Antibody variants against a DUF2249 protein

The target is a DUF2249 domain-containing protein from Bacteroidota: MPTEKQEEIILNIPKVEPQQKHALIFKVFETQQPGASFIIHNNHDPKPVFYQLQALHGDTFSWDYLQQGPQWWDIRVSKNLESSK

The starting antibody Fv, numbered sequentially along each chain: VH: QITLKESGPTLVKPTQTLTLTCTFSGFSLSTSGMGVSWIRQPPGKALEWLALIYYKDNKLNNPSLKSRLTVTKDTSKNQVVLTMTNMDPVDTATYYCARLNPPLSFDYWGQGTLVTVSS VL: DIQMTQSPSSLSTSVGDRVTITCRASQGIDNFLAWYQQKPGKAPKLLIYEATSLQSGVASRFSGSGSGTDFTFTISSLQPEDVATYFCQQTWDPLATFGQGTKLEIK

Modelled complex:
């Protein structure tokens, strides 16, 4: 069965309330279809998010720096094609 | 109003298992990104992080203690439970539970409970 | 793991003075550093997260600065109620680690 394509969302993290940032990222990741991706757009390195996603989800995703400063960090977070059931 | 409170025994003999319960209110561990951590402080010494449990039941344990630590949660009761086996006098400390302020700071803490390990 | 080293270990100064405490990380942690206040017999209180962001309800005389490996905590004008131990925590790596603390006293 063909999988429905999902639009690649860009999360503008600097505009999100500080205590809401990680919850938003986790929610977006959890609702993504296998093979879909989203972009974290931030004004500093969000590396701790990688560690938290890894703790929550294991090696079920990839983390690709598209831009690595000095002003903007853009990371593509991609959910692996291996679906669970 | 966010509160956390530690409960359990205050005196434990060497080799016994310690079980502490963190009961909290004003937030839910079902909220995405949420977590609760256990942190201890020996008298007059630095804080030592023990464990973190996330809203999805995923856990991180301090690797120096990992074989001794178990953390579980009951989201419907707003509780997190720490179990620590084979207690030793060096484990005497005030034990705190604290709410995760992502990525890894802690914005609300319980009052702490002193656990003394002595024969 | 990431070691956090604070300086000084203790400090005695006067009401109204500017207080500066430093924290050094053993590796780069960007701005992922928190500062806590702990009074005797009490739980730590979060003052600053992400190096410079003031926690809600915290007095504006407290501030933080720095990035990478070197961080500074400042009290602009010391008040009597600020007598406490202050410590940093890196929030970069999931193995949370804390500085040993700086005990602040009034002369």
């Amino acid at each position: 069965m063909p999988t429905e394509k999902q639009e690649e969302i860009i999360l503008n993290i600097p505009k999100v309330e500080p205590q809401q940032k990680h919850a938003l990222i986790f929610k977006v990741f959890e609702t993504q279809q296998p093979g879909a991706s989203f972009i974290i757009h931030n004004n500093h390195d969000p590396k701790p998010v990688f560690y938290q996603l890894q703790a929550l989800h294991g090696d079920t995703f990839s983390w690709d720096y598209l831009q690595q400063g000095p002003q903007w960090w853009d990371i593509r977070v991609s959910k692996n094609l291996e679906s669970s059931k | 109003q966010i509160t956390l409170k530690e409960s359990g025994p205050t005196l434990v003999k060497p080799t016994q298992t310690l079980t502490l319960t963190c009961t909290f209110s004003g937030f839910s561990l079902s909220t995405s990104g949420m977590g609760v951590s256990w942190i201890r402080q020996p008298p007059g010494k630095a804080l030592e992080w023990l464990a973190l449990i996330y809203y999805k039941d995923n856990k991180l344990n301090n690797p120096s203690l990992k074989s001794r630590l178990t953390v579980t949660k009951d989201t419907s009761k707003n509780q997190v439970v720490l179990t620590m086996t084979n207690m030793d006098p060096v484990d005497t400390a005030t034990y705190y539970c604290a709410r995760l302020n992502p990525p890894l700071s802690f914005d609300y803490w319980g009052q702490g409970t002193l656990v003394t390990v002595s024969s | 793991d990431i070691q956090m080293t604070q300086s000084p270990s203790s400090l005695s100064t006067s009401v109204g003075d500017r207080v500066t405490i430093t924290c050094r990380a053993s590796q780069g942690i960007d701005n992922f550093l928190a500062w806590y206040q702990q009074k005797p017999g009490k739980a730590p209180k979060l003052l600053i997260y992400e190096a410079t962001s003031l926690q809600s309800g915290v007095a504006s005389r407290f501030s933080g600065s720095g990035s990478g490996t070197d961080f500074t905590f400042t009290i602009s004008s010391l008040q009597p109620e600020d007598v406490a131990t202050y410590f940093c925590q890196q929030t970069w790596d999931p193995l949370a680690t804390f500085g040993q603390g700086t005990k602040l006293e009034i002369k």

All structures and effects on binding here are a prediction model's presumably reasonable guesses, not measurements.

What does VH G33S do in CDR-H1?

Result: The variant ranks worse than the start, which remains the running best. The glycine only grazes target F26, and with serine the model cannot place the antibody reliably. Crowding is conceivable, but there are no trustworthy new contacts to explain the loss.

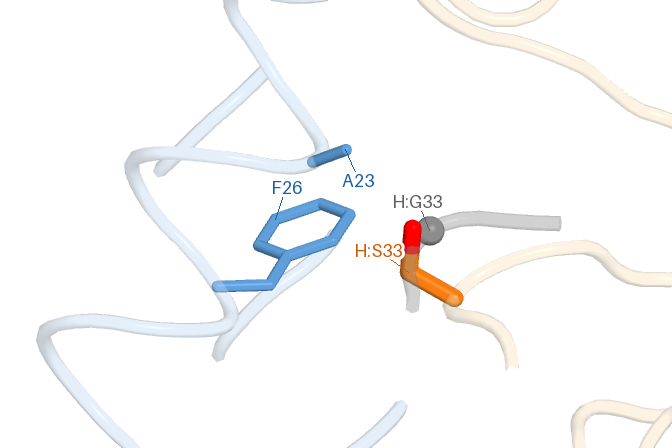
VH G33S near target A23 and F26, with the old side chain in gray, the new one in orange and target residues in blue. Dashes in these pictures mark polar contacts in a single prediction; the text goes by what most predictions agree on, which may be fewer bonds.

How does VL D93W fare in CDR-L3?

Result: Predicted affinity falls, and the substitution is dropped. The aspartate lies just within reach of target Y51. Tryptophan could in principle stack against that ring, but no dependable binding geometry emerges, so the cause stays uncertain.

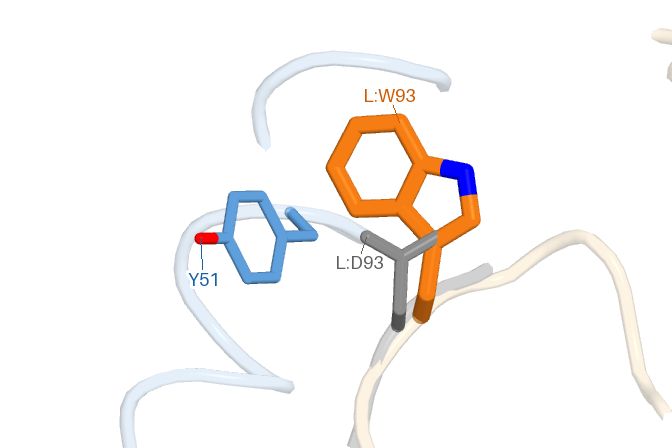
VL D93W beside target Y51.

What about VL N31I, in CDR-L1?

Result: Predicted affinity rises, making this the running best. Both asparagine and isoleucine rest against target H44. Since the partner is unchanged, the gain may come from a nonpolar side chain making a better surface for the histidine ring.

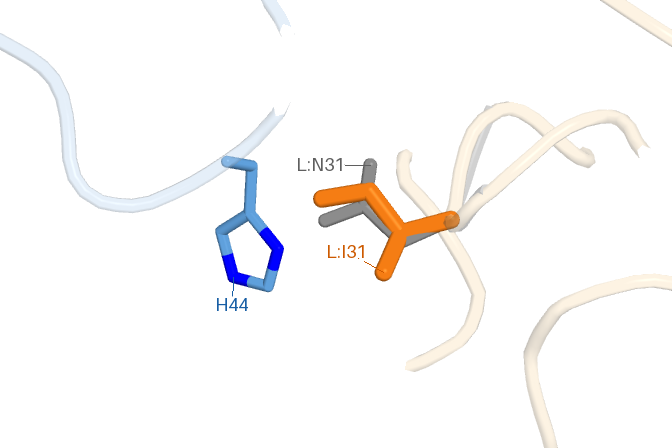
VL N31I beside target H44.

Does VH P102T, in CDR-H3, make a difference?

Result: It ranks about the same, so proline stays. Threonine sits against target H22 just as proline does. Nearby, VH P103 loses its packing with target P48 and its backbone hydrogen bond to target Q52, while VH L104 picks up target Q52 and VL W92 reaches target Y51. These shifts may cancel out.

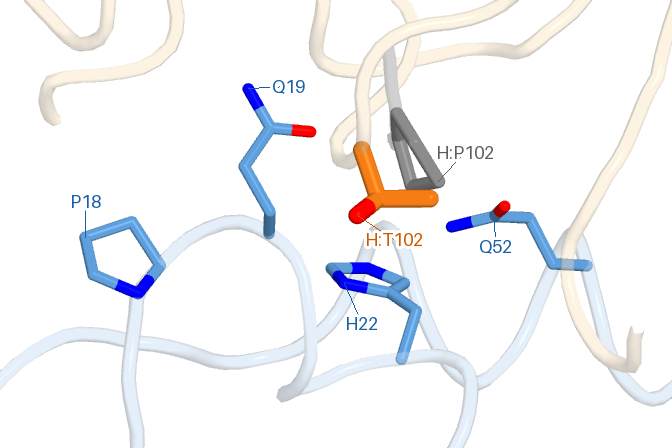
VH P102T with target P18, Q19, H22 and Q52.

What happens when VL D30R reverses a charge in CDR-L1?

Result: The substitution is predicted to destabilize the complex and is not kept. In the running best, the aspartate only brushes target H44 and D45. Arginine lies against target D45 and forms a salt bridge with it, so the contacts do not explain the outcome. In general, a salt bridge need not repay the cost of immobilizing a long side chain and stripping away its water.

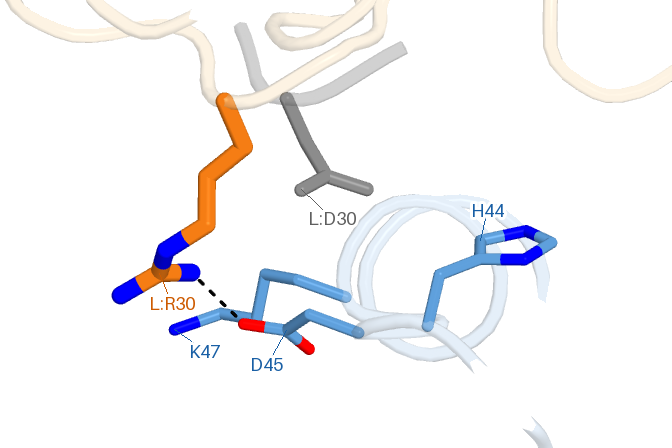
VL D30R with target H44, D45 and K47.

How does VH G33D + P103Q, spanning CDR-H1 and CDR-H3, compare?

Result: Predicted affinity is essentially unchanged, and neither substitution carries forward. The aspartate lightly touches target F26, as glycine does, and also target L56. Glutamine hydrogen-bonds to target H22, replacing proline's packing against target H22 and P48. The backbone bond to target Q52 passes from VH 103 to VH P102, while VH Y55 lets go of target E30 and VH K56 of target L56. The two effects cannot be separated, but VH 33 evidently can hold more than glycine in this setting.

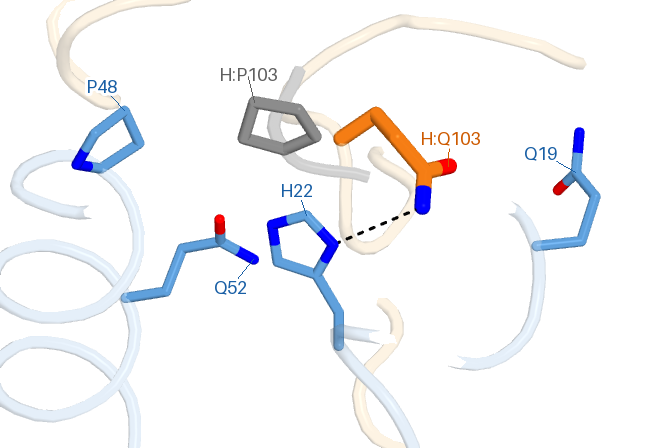
VH P103Q with target Q19, H22, P48 and Q52.

What comes of adding a hydroxyl in CDR-L1 with VL F32Y?

Result: This variant ranks better and becomes the running best. Tyrosine preserves phenylalanine's packing against target D45 and P48 and adds a hydrogen bond to the backbone of target D45. That bond probably accounts for the gain, since the ring already holds the hydroxyl near its partner.

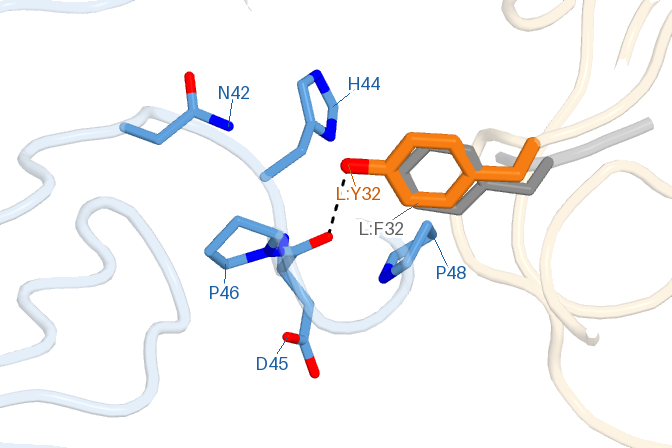
VL F32Y with target N42, H44, D45, P46 and P48.

What is the effect of the framework substitution VL Y49N?

Result: The ranking hardly moves, and tyrosine stays. Its contact with target P18 and Q19 is marginal, and asparagine has no lasting contact, so there may be little to lose. Elsewhere, VH L104 settles against target Q52 as VH P103 gives up its hold on target P48 and Q52.

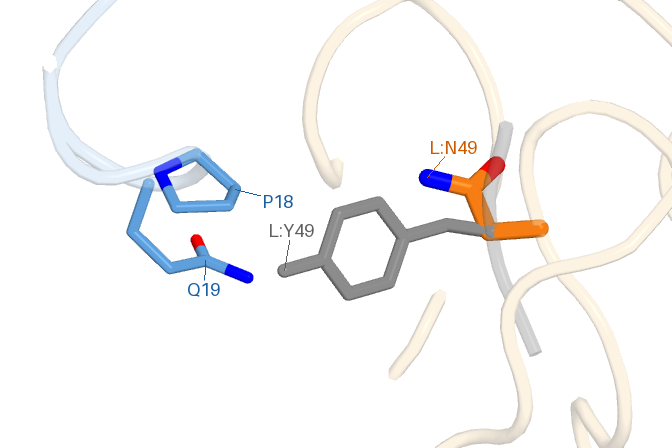
VL Y49N near target P18 and Q19.

How does CDR-H3 respond to VH P103G?

Result: Predicted affinity is higher, and glycine joins the running best. Proline's packing against target H22 and P48 and its backbone bond to target Q52 give way to a faint touch on target H22. However, the neighbors close around target Q52: VH Y54 and the VH P102 backbone hydrogen-bond to it, and VH L104 leans against it. Removing a rigid proline plausibly lets the whole loop seat better.

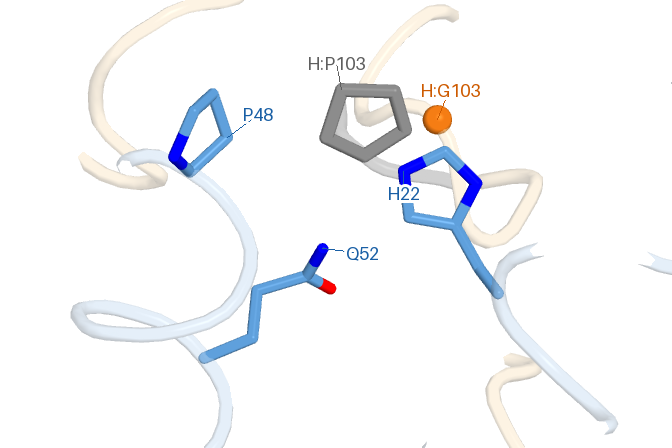
VH P103G with target H22, P48 and Q52.

Where does VH Y54L, in CDR-H2, rank?

Result: It ranks about level with the running best and is not adopted. Leucine retains tyrosine's contact with target L56 but cannot hydrogen-bond to target Q52. A new bond from the VH P102 backbone to target H22 may compensate, or the lost bond may be worth little.

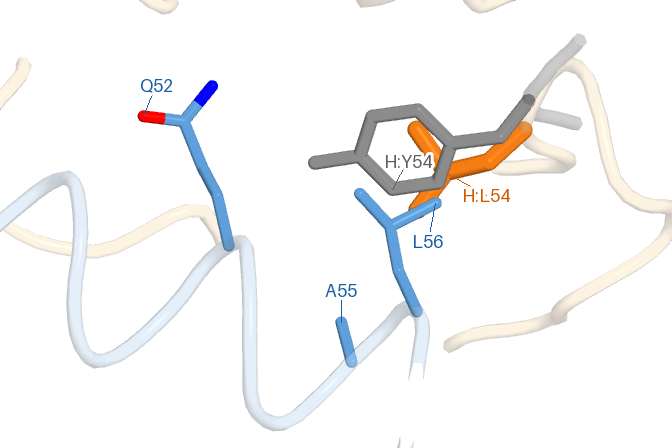
VH Y54L with target Q52, A55 and L56.

And VH Y54F, at the same position?

Result: Predicted affinity holds steady, so tyrosine remains. Phenylalanine also forfeits the bond to target Q52, while nestling against target A55 and L56. Together with leucine, it suggests that nonpolar packing matters more here than the hydroxyl.

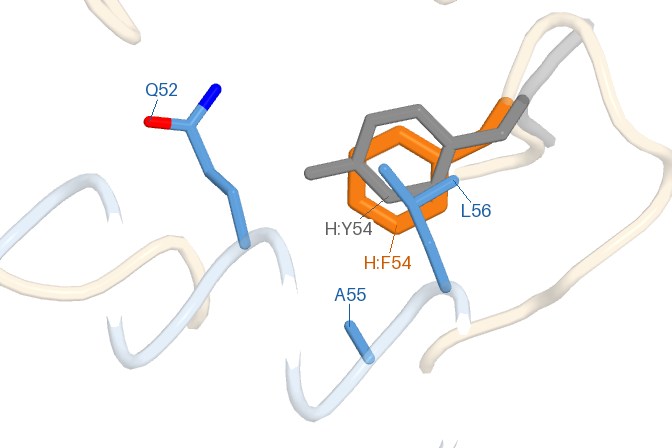
VH Y54F with target Q52, A55 and L56.

What does VH S32T + Y55R do across CDR-H1 and CDR-H2?

Result: The pair ranks about the same and is set aside. Serine skims target A23, F26, K27 and E30, whereas threonine presses against target F26 and E30 and hydrogen-bonds to the latter. Arginine forms a salt bridge with target E30, replacing tyrosine's hydrogen bond there and its packing with target E30 and L56. VH P102 gains contacts with target H22 and F26, but VH Y54 loses its bond to target Q52, and VH K56 leaves target L56 and H57. It looks like an even trade.

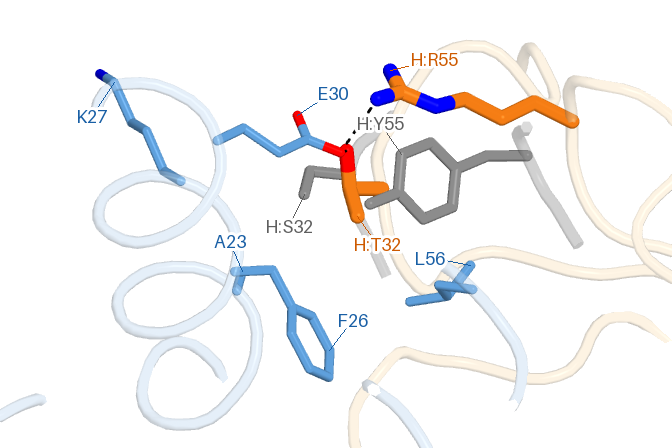
VH S32T + Y55R with target A23, F26, K27, E30 and L56.

How does VH Y54E compare?

Result: Predicted affinity is far lower, and the running best stands. Glutamate still lies against target L56 and lacks the bond to target Q52, while VL D30 switches its hydrogen bond from target H44 to the target D45 backbone. Leucine and phenylalanine lose the same bond to target Q52 harmlessly, so the likelier problem is a charge pressed against a hydrophobic patch.

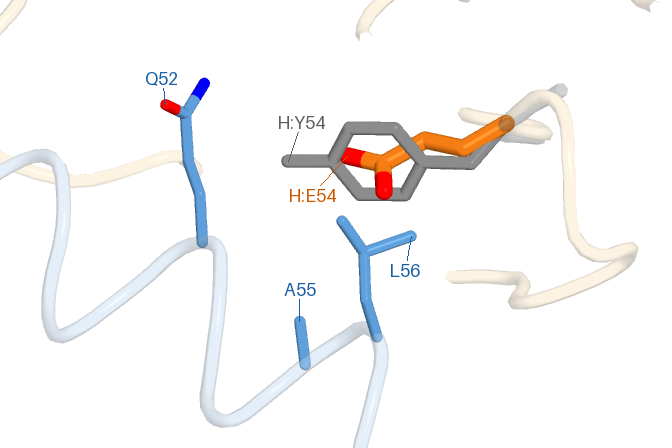
VH Y54E with target Q52, A55 and L56.

What follows from VL T91W, in CDR-L3?

Result: It ranks worse, so threonine stays. Despite its size, tryptophan makes only the same glancing contact with target P48. VH P102 shifts from target H22 to target Q19, VH L104 meets target P48, and both VH Y54 and VH P102 lose their bonds to target Q52. The added bulk seems to displace CDR-H3.

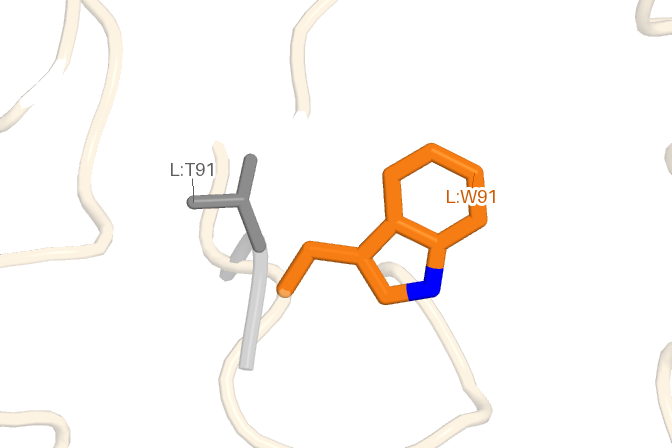
VL T91W, with no target residue close enough to be drawn.

What happens with VH G103S + S105L, both in CDR-H3?

Result: The pair is predicted to stabilize the complex and becomes the running best. At VH 103, serine extends glycine's light touch on target H22 to target P18 and Q19. At VH 105, where serine has no steady partner, leucine rests against target Q19. New hydrogen bonds link VH S32 to target E30, VH N101 to target Q19 and the VH P102 backbone to target H22. Meanwhile, VH Y54 loses its bond to target Q52, and VH Y55 its bond to target E30 and packing with target L56. Fuller coverage of target Q19 may explain the gain, though neither substitution can be credited alone.

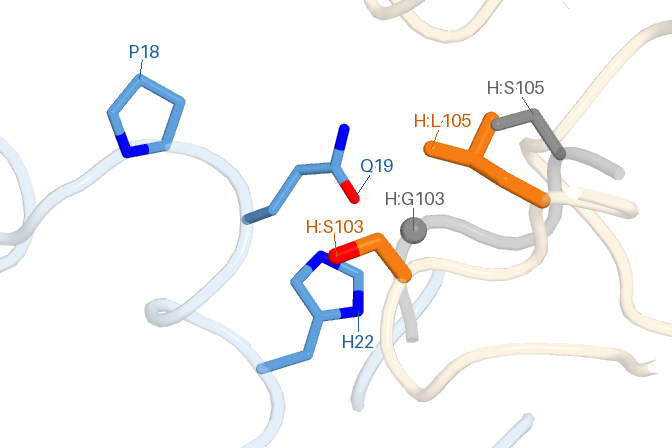
VH G103S + S105L with target P18, Q19 and H22.

The overall best carries VH P103S + S105L and VL N31I + F32Y, and ranks far better than the start, with a confidently predicted interface: VH: QITLKESGPTLVKPTQTLTLTCTFSGFSLSTSGMGVSWIRQPPGKALEWLALIYYKDNKLNNPSLKSRLTVTKDTSKNQVVLTMTNMDPVDTATYYCARLNPSLLFDYWGQGTLVTVSS VL: DIQMTQSPSSLSTSVGDRVTITCRASQGIDIYLAWYQQKPGKAPKLLIYEATSLQSGVASRFSGSGSGTDFTFTISSLQPEDVATYFCQQTWDPLATFGQGTKLEIK

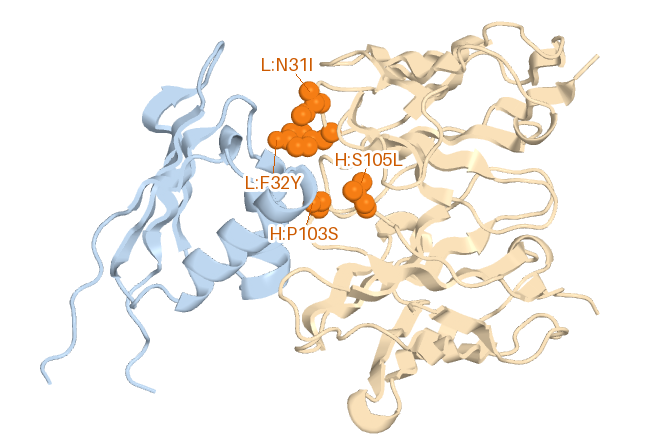
The final complex, with the target in pale blue, the binder in pale orange and side chains that differ from the start as orange spheres.

On the VL side, the predictions favor nonpolar and aromatic residues along the target stretch from H44 to Y51. Isoleucine at VL 31 covers target H44 alongside VL D30, and tyrosine at VL 32 combines packing with a bond to the target D45 backbone. VL W92 and P94, never varied here, extend that surface to target Y51.

On the VH side, they favor a small residue over proline at VH 103, best as serine paired with leucine at VH 105. CDR-H3 then engages target Q19 through VH N101 and L105, helped by VL Y49 and Q55, and holds target H22 and Q52 through the VH P102 backbone, with VH L104 also against target Q52. VH 54 suits a hydrophobic or aromatic side chain facing target L56, whose backbone bonds to VH N58, while VH S32 supplies a hydroxyl for target E30.

The predictions disfavor glutamate at VH 54 most strongly, along with tryptophan at VL 91 or 93, serine at VH 33 and, despite its salt bridge, arginine at VL 30.